Nanobody variants against Synechococcus acylphosphatase

The target is acylphosphatase from Synechococcus sp.: MSRGKHKPTITTERWRFFVEGKVQGVGFRQGCCRRAMDLGLSGWVRNLPDGRVEVQAEGTPMALSELRLWCERGPADARVSQVRPSQLPITGADWFEIRS

The starting nanobody, numbered sequentially along its chain: EVQLVESGGGVVQPGGSLRLSCAASGFTDTSGTMYWYRQAAGIERELIASIRGDGRGYYVDSVKGRFTISRDNSENTMYLQMNSLRAEDTGLYYCARRELDPSLLGTGTGEVDEYWGQGTLVTVSS

Backbone model:
């Protein structure tokens, strides 16, 4: 190849994590959002009426794995019992936010 | 042709300030999120700040309170104001942008084109 420019591509995926345990009212959404933004992920996090937290994140598989690892621990006041991942279709989101 | 061009780097003493610019051209969507990364010698590039099309910014902890990201969408230019510079801020600063092919929306796995500038060097030393 003799082109003068490189145009690297990166793989992107979208994943949903349902987070179970003592995970609401403990700063989980705020910590998750900060971790996701540090990792360059897009998506959102919200509290569910049943006491779970739902995270949807989009980006590289490596960054997604790091966010999942963070979710398994949560912030200091959280007690996470389970993180249940499933893959979703990509949406093209370019920001991460907290939803109500 | 798509281009990102950084400028504004230089040598500055600790506690000093610099303002970086990233001029973008050739993008069809001028409102996409843009990023600043930095690379110190021997370390992989790290994200330090990002800015959404509406001007909302995000900062990693190591620069929060010292750096301010901004953009001028009419000039297709992003800026990074760096205050209270420290030796650990020394490195090559890159702007970046990504584009997803719209035909990949709704698929399980996609590829995103990632565009980088050439970098602008910031040296913080006594």
């Amino acid at each position: 190849m003799s082109r003068g420019k490189h145009k690297p591509t990166i793989t992107t995926e979208r994943w949903r994590f349902f987070v179970e345990g003592k995970v609401q009212g403990v700063g989980f959404r705020q910590g998750c959002c900060r971790r996701a933004m540090d990792l360059g992920l897009s998506g959102w996090v919200r509290n569910l009426p049943d006491g779970r937290v739902e995270v949807q994140a989009e980006g590289t598989p490596m960054a997604l794995s790091e966010l999942r690892l963070w979710c398994e621990r949560g912030p200091a006041d959280a007690r996470v019992s389970q993180v249940r991942p499933s893959q979703l279709p990509i949406t093209g989101a370019d920001w991460f936010e907290i939803r109500s | 042709e798509v281009q990102l061009v950084e400028s504004g780097g230089g040598v500055v003493q600790p506690g000093g300030s610099l303002r970086l610019s990233c001029a973008a051209s050739g993008f069809t969507d001028t409102s996409g999120t843009m990023y600043w990364y930095r690379q110190a010698a021997g370390i992989e590039r790290e994200l330090i700040a990002s800015i959404r099309g509406d001007g909302r910014g995000y900062y990693v902890d190591s620069v929060k309170g010292r750096f301010t990201i901004s953009r001028d969408n009419s000039e297709n230019t992003m800026y990074l104001q760096m205050n209270s510079l420290r030796a650990e801020d020394t490195g090559l600063y890159y702007c970046a942008r990504r584009e997803l092919d719209p035909s990949l929306l709704g698929t399980g796995t996609g590829e995103v084109d990632e565009y980088w500038g050439q970098g602008t060097l910031v040296t913080v030393s006594s």

All structures and binding effects described here are computed predictions, not experimental measurements.

Q: What happens when the starting nanobody takes Y58S in CDR2 and L105F in CDR3?

A: The variant is expected to be a weaker binder, so the starting design remains the template, the best design so far. The binder's Y58 lies against target M37, D38 and W95 and hydrogen-bonds to D38 and the R34 backbone. Serine keeps only the M37 contact. F105 retains leucine's contact with target T91 and adds G92. Losing the tyrosine is the likelier cost, though this trial cannot separate the changes.

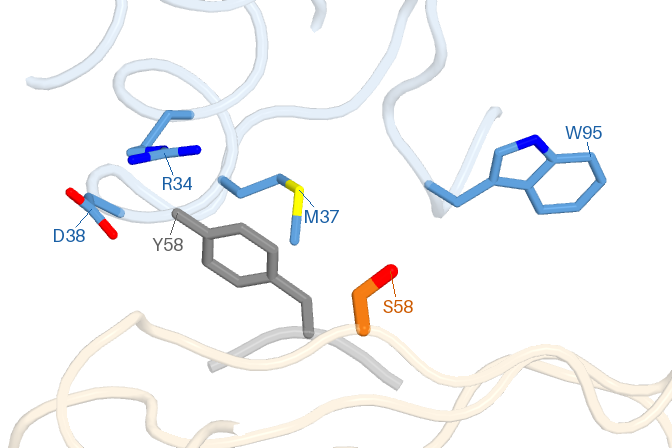
Y58S beside target R34, M37, D38 and W95, with the old side chain gray, the new one orange and target residues blue. Each close-up shows one of several predicted models, with close polar atoms joined by dashes; the description keeps to bonds found in a majority of the models.

Q: What does G110A do in CDR3?

A: A stronger binder is expected, and G110A joins the template. The backbone hydrogen bond to target T12 persists, while binder S50 meets target W95, T109 meets target E13, and E111 hydrogen-bonds to target T9. Alanine is less flexible than glycine and may steady the loop along the target's strand.

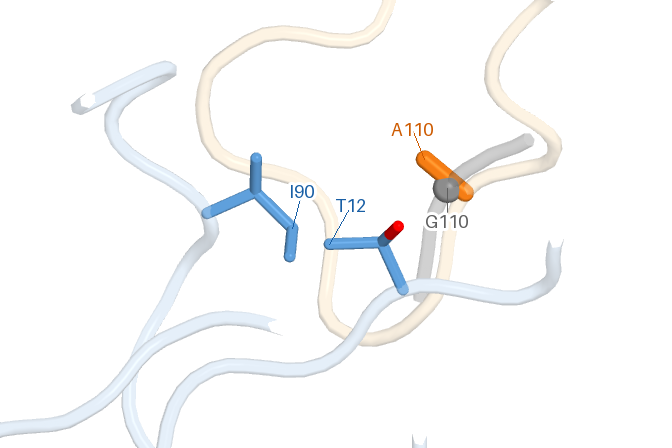
G110A with target T12 and I90.

Q: How does L105A fare in the same loop?

A: Predicted binding is about the same, and the template keeps leucine. L105 rests on target T91, whereas alanine only grazes I90 and T91, suggesting that this side-chain contact contributes little.

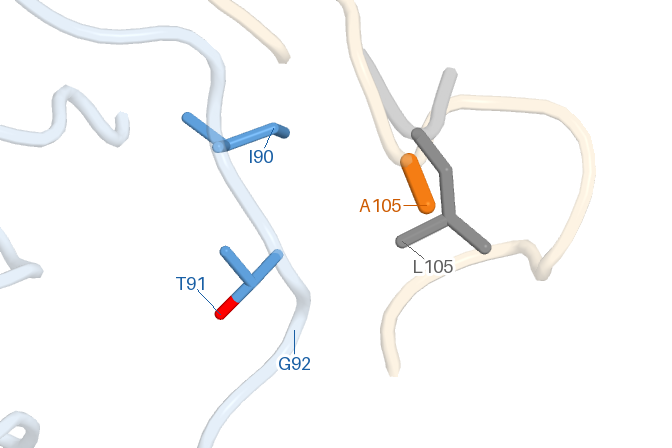
L105A with target I90, T91 and G92.

Q: And E114V, farther along CDR3?

A: This variant is expected to be a stronger binder and becomes the template. Valine keeps glutamate's backbone hydrogen bond to target P8 and its contact with I10, and adds T9. A nonpolar, beta-branched residue plausibly suits this extended stretch. Elsewhere, binder R98 gains a hydrogen bond to the target's G40 backbone, and binder D61 forms a salt bridge with target R34.

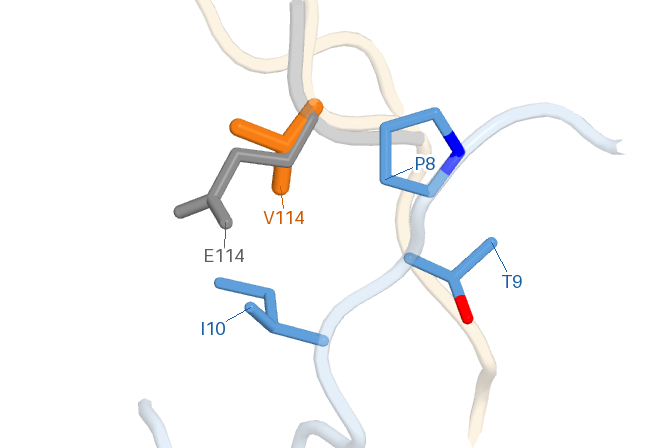
E114V with target P8, T9 and I10.

Q: What if A110D puts an acid in CDR3?

A: A much weaker binder is expected, so alanine stays. A110 pairs with the backbone of target T12, but the variant cannot be placed reliably, leaving its contacts unknown. One possibility is that a charge is poorly tolerated so close to the target's strand.

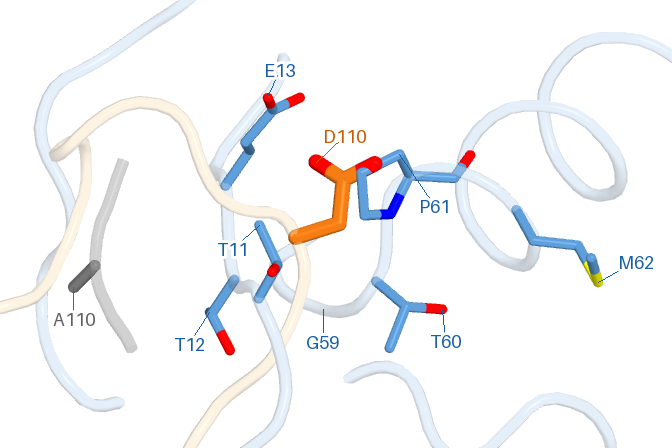
A110D laid onto the template's pose, with target T11, T12, E13, G59, T60, P61 and M62.

Q: How does Y58I in CDR2 compare with the template?

A: It is expected to be a far weaker binder and is dropped. Isoleucine touches only target M37, giving up both of tyrosine's hydrogen bonds and its contacts with D38 and W95. Binder T33, S50 and R56 also lose contact with W95, so the ring may help organize the whole patch.

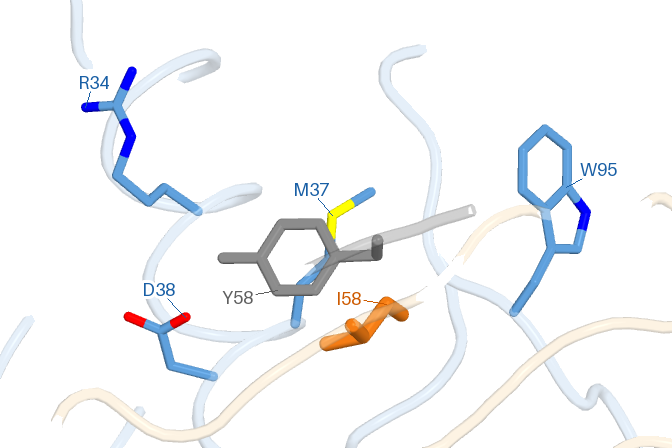
Y58I with target R34, M37, D38 and W95.

Q: What comes of a larger nonpolar side chain in CDR3, with A110I?

A: Expected binding hardly moves, and A110 remains. Isoleucine preserves the backbone bond to target T12 and reaches I90, while the hydrogen bond to target Q87 passes from binder G108 to T109. There seems to be room for nonpolar bulk, but no reward for it.

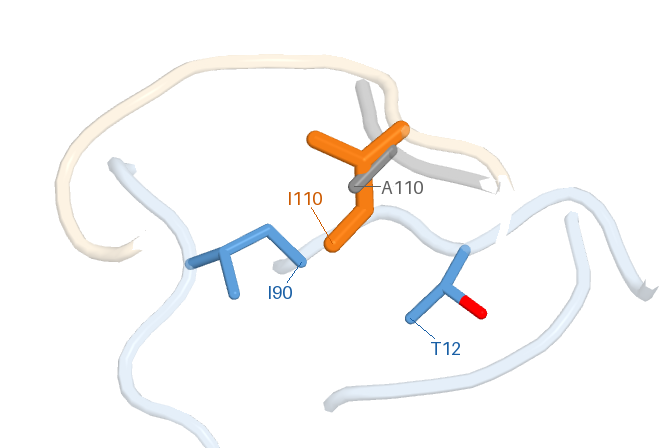
A110I with target T12 and I90.

Q: What about R98Y, near the start of CDR3?

A: The prediction is a much weaker binder, so the template keeps arginine. Both residues touch target I10, but tyrosine loses the hydrogen bond to the G40 backbone. Binder E111 also parts from target T11, and S50 from target W95. Arginine's long, hydrogen-donating side chain may anchor the base of the loop.

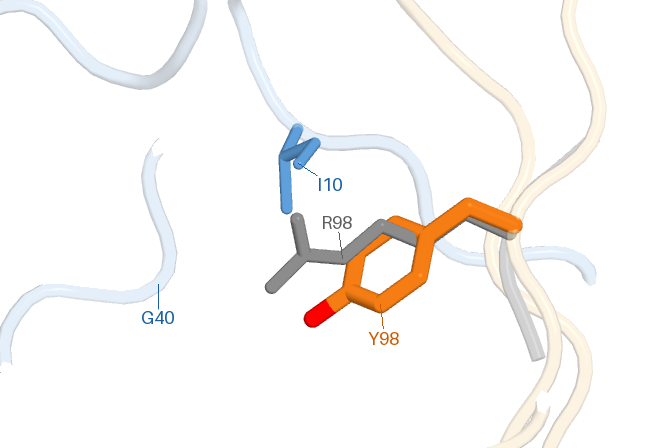
R98Y with target I10 and G40.

Q: How do G57D and Y58S do together in CDR2?

A: The pair is expected to make a far weaker binder, and neither is kept. S58 touches target M37 and W95 but lacks tyrosine's hydrogen bonds, and binder T33 loses hydrogen bonds to target D94. D57, like glycine, only brushes the surface. Both changes may contribute.

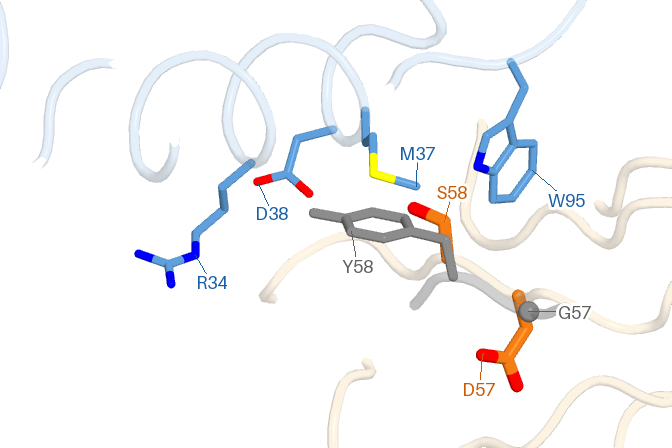
Y58S and G57D with target R34, M37, D38 and W95.

Q: What follows from combining A110R and V114H in CDR3?

A: This variant is expected to be a much weaker binder, and the template stands. A110 and V114 hold the backbone at target T12 and P8, but the variant has no dependable placement to compare. A charge at 110 is a plausible cause, given A110D, although histidine could matter too.

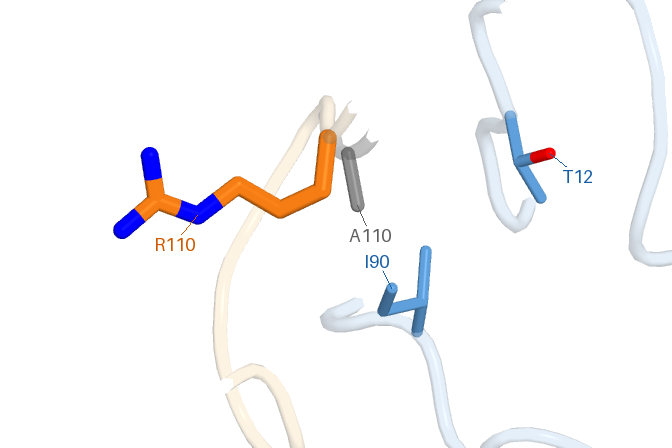
A110R with target T12 and I90.

Q: What does G57E do alone in CDR2?

A: A weaker binder is expected, so glycine stays. Either residue only skims target W95, and the contacts do not explain the difference.

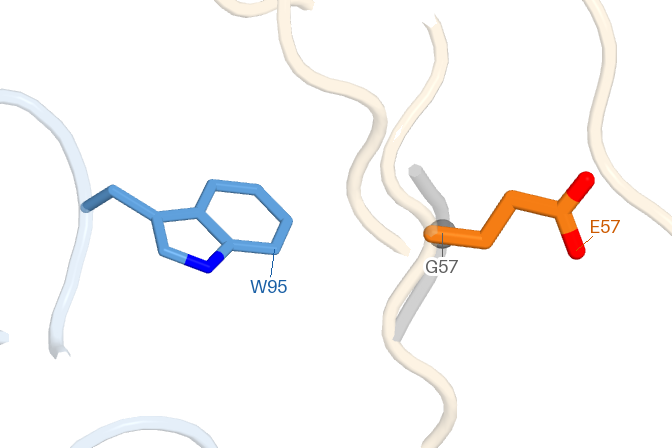
G57E with target W95.

Q: What if Y58F removes just the tyrosine's hydroxyl?

A: The result is expected to be a weaker binder, and Y58 is retained. Phenylalanine sits against target R34, M37, D38 and W95 but cannot make the hydrogen bonds to R34 and D38. Binder S50 also loses its W95 contact. The penalty is smaller than with isoleucine, suggesting that ring and hydroxyl both count.

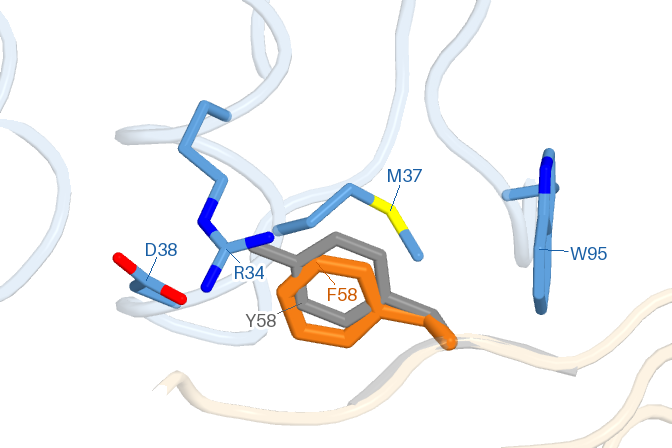
Y58F with target R34, M37, D38 and W95.

Q: How does CDR3 respond to L105I with V114I?

A: Together they are expected to give a stronger binder, and both enter the template. I105 touches target T91 as leucine does. I114 keeps valine's backbone bond and its contacts with target T9 and I10, and now also rests against P8. That points to position 114, but neither change is tested alone.

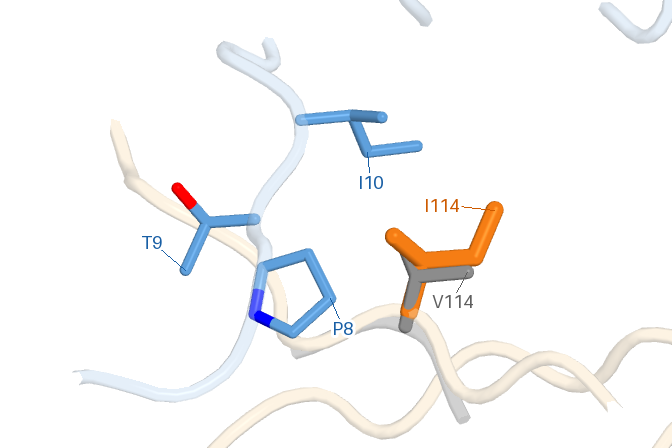
V114I with target P8, T9 and I10.

Q: What about R56K in CDR2 with D113E in CDR3?

A: Binding is predicted to be similar, and neither change is carried forward. Lysine preserves arginine's contact with target W95. D113 scarcely reaches target P8 and T9, while the longer glutamate forms a salt bridge with K7. Such bridges often add little when exposed to water, which may apply here.

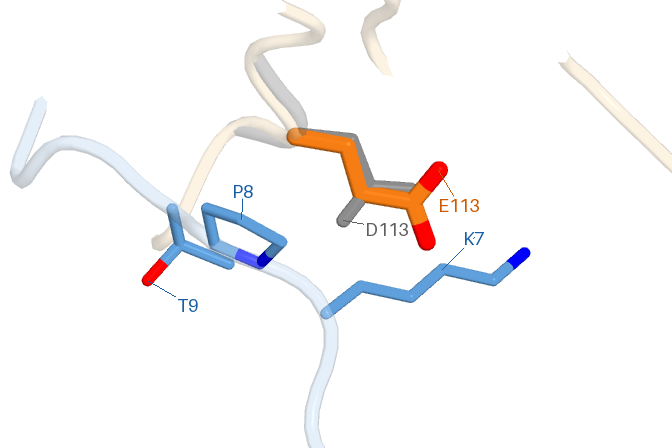
D113E with target K7, P8 and T9.

Q: And R56T in CDR2 with G108P in CDR3?

A: An equally strong binder, or nearly so, is expected, leaving the template as it is. Threonine still meets target W95, and proline keeps glycine's backbone hydrogen bond to target Q87. The loop apparently accepts a rigid residue here.

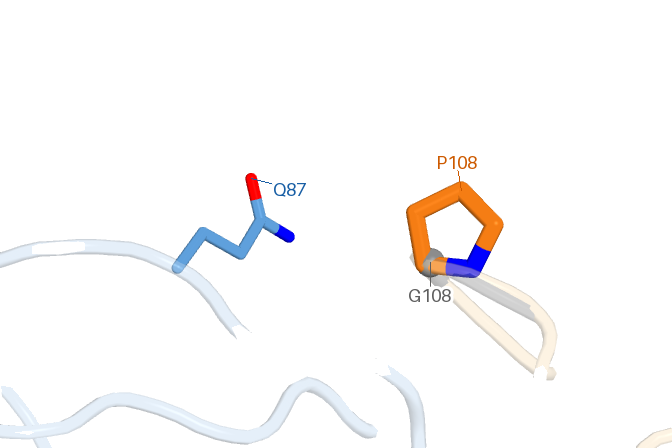
G108P with target Q87.

Q: What happens if A110G returns glycine to the current CDR3?

A: The variant is expected to be a far weaker binder, so alanine is kept. The backbone bond to target T12 survives, but binder R52 loses its salt bridge with target E97, and I114 gives up target I10 to V112. These distant shifts fit the idea that a nonpolar side chain at 110 steadies the loop.

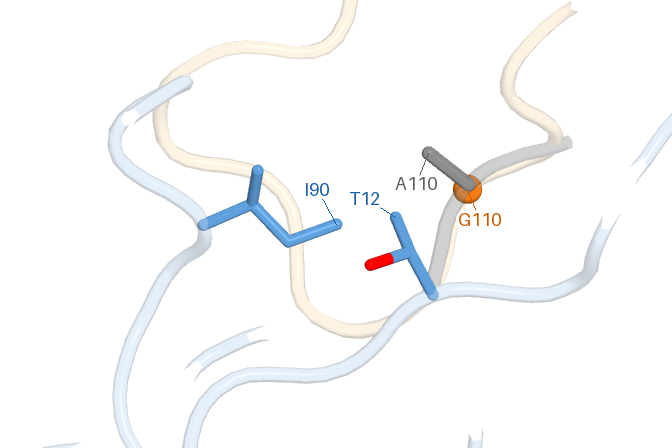
A110G with target T12 and I90.

Q: How does S50P fare in CDR2?

A: The prediction is essentially unchanged binding, and serine stays. Both residues lie against target W95, so the contact does not seem to need serine's hydroxyl.

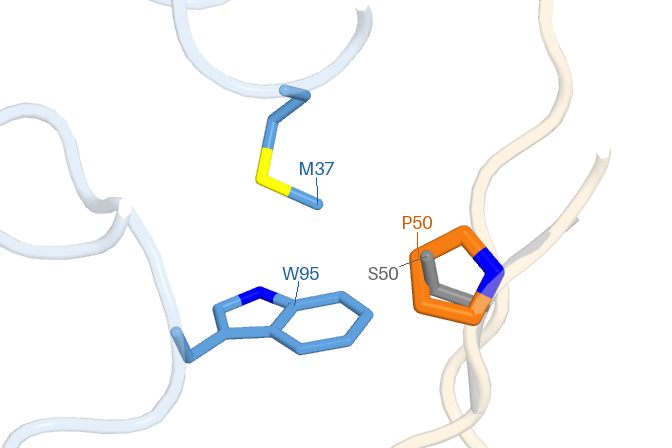
S50P with target M37 and W95.

Q: What does pairing R56T in CDR2 with T107S in CDR3 do?

A: A comparable binder is expected, and the template holds. T56 only grazes target W95, where arginine makes fuller contact. S107 keeps threonine's hydrogen bond with target I90, which runs between backbones and so probably depends little on the side chain.

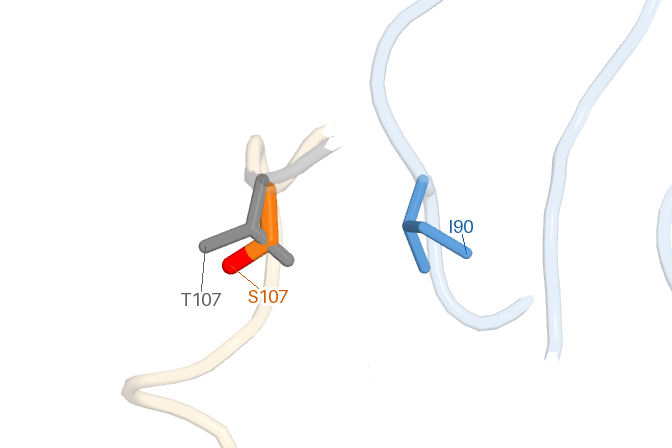
T107S with target I90.

Q: What does Y115S do at the end of CDR3?

A: It is expected to bind about as well as the template and is not adopted. Tyrosine and serine both make only glancing contact with target K7, so this ring, unlike that of Y58, appears dispensable.

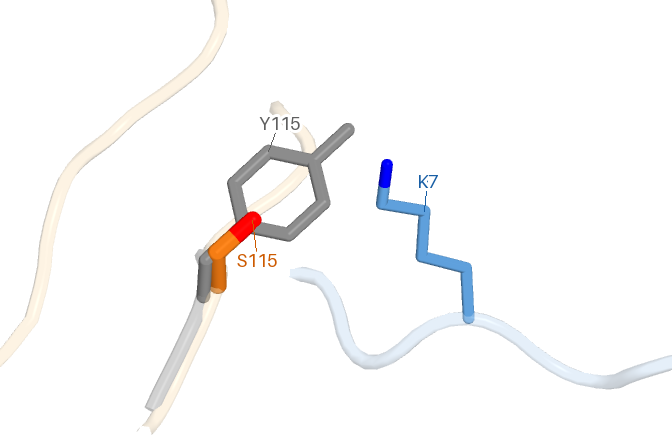
Y115S with target K7.

The best design overall carries L105I, G110A and E114I, and is expected to be a much stronger binder than the starting nanobody: EVQLVESGGGVVQPGGSLRLSCAASGFTDTSGTMYWYRQAAGIERELIASIRGDGRGYYVDSVKGRFTISRDNSENTMYLQMNSLRAEDTGLYYCARRELDPSLIGTGTAEVDIYWGQGTLVTVSS

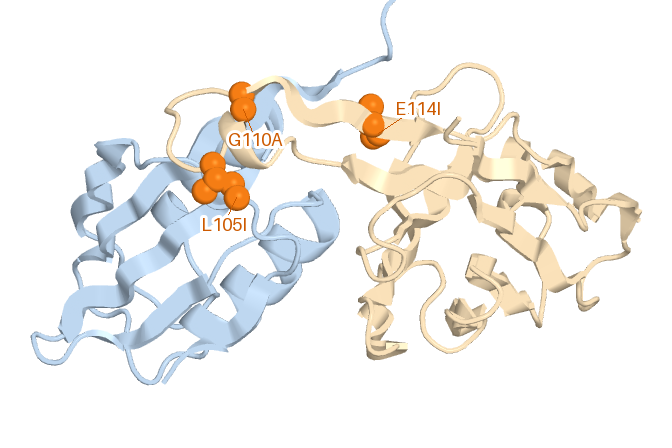
The final complex, with the target pale blue, the binder pale orange and the side chains changed from the start as orange spheres.

The predictions favor a binder that holds two regions of this target. One is the patch around target W95 and the helix bearing R34, M37 and D38. It calls for tyrosine at binder position 58, with both ring and hydroxyl, while T33 hydrogen-bonds to target D94 and R52 pairs with target E97. The other is the stretch from target P8 to T12, which CDR3 follows through backbone hydrogen bonds at 110, 112 and 114. Here the favored residues are nonpolar at 110, where alanine is enough, branched and nonpolar at 114, and arginine at 98 to reach target G40.

Binder positions 50, 56, 105, 107, 108, 113 and 115 appear more forgiving. The predictions argue against replacing Y58 or R98, putting an acid at 57, or placing glycine or a charge at 110.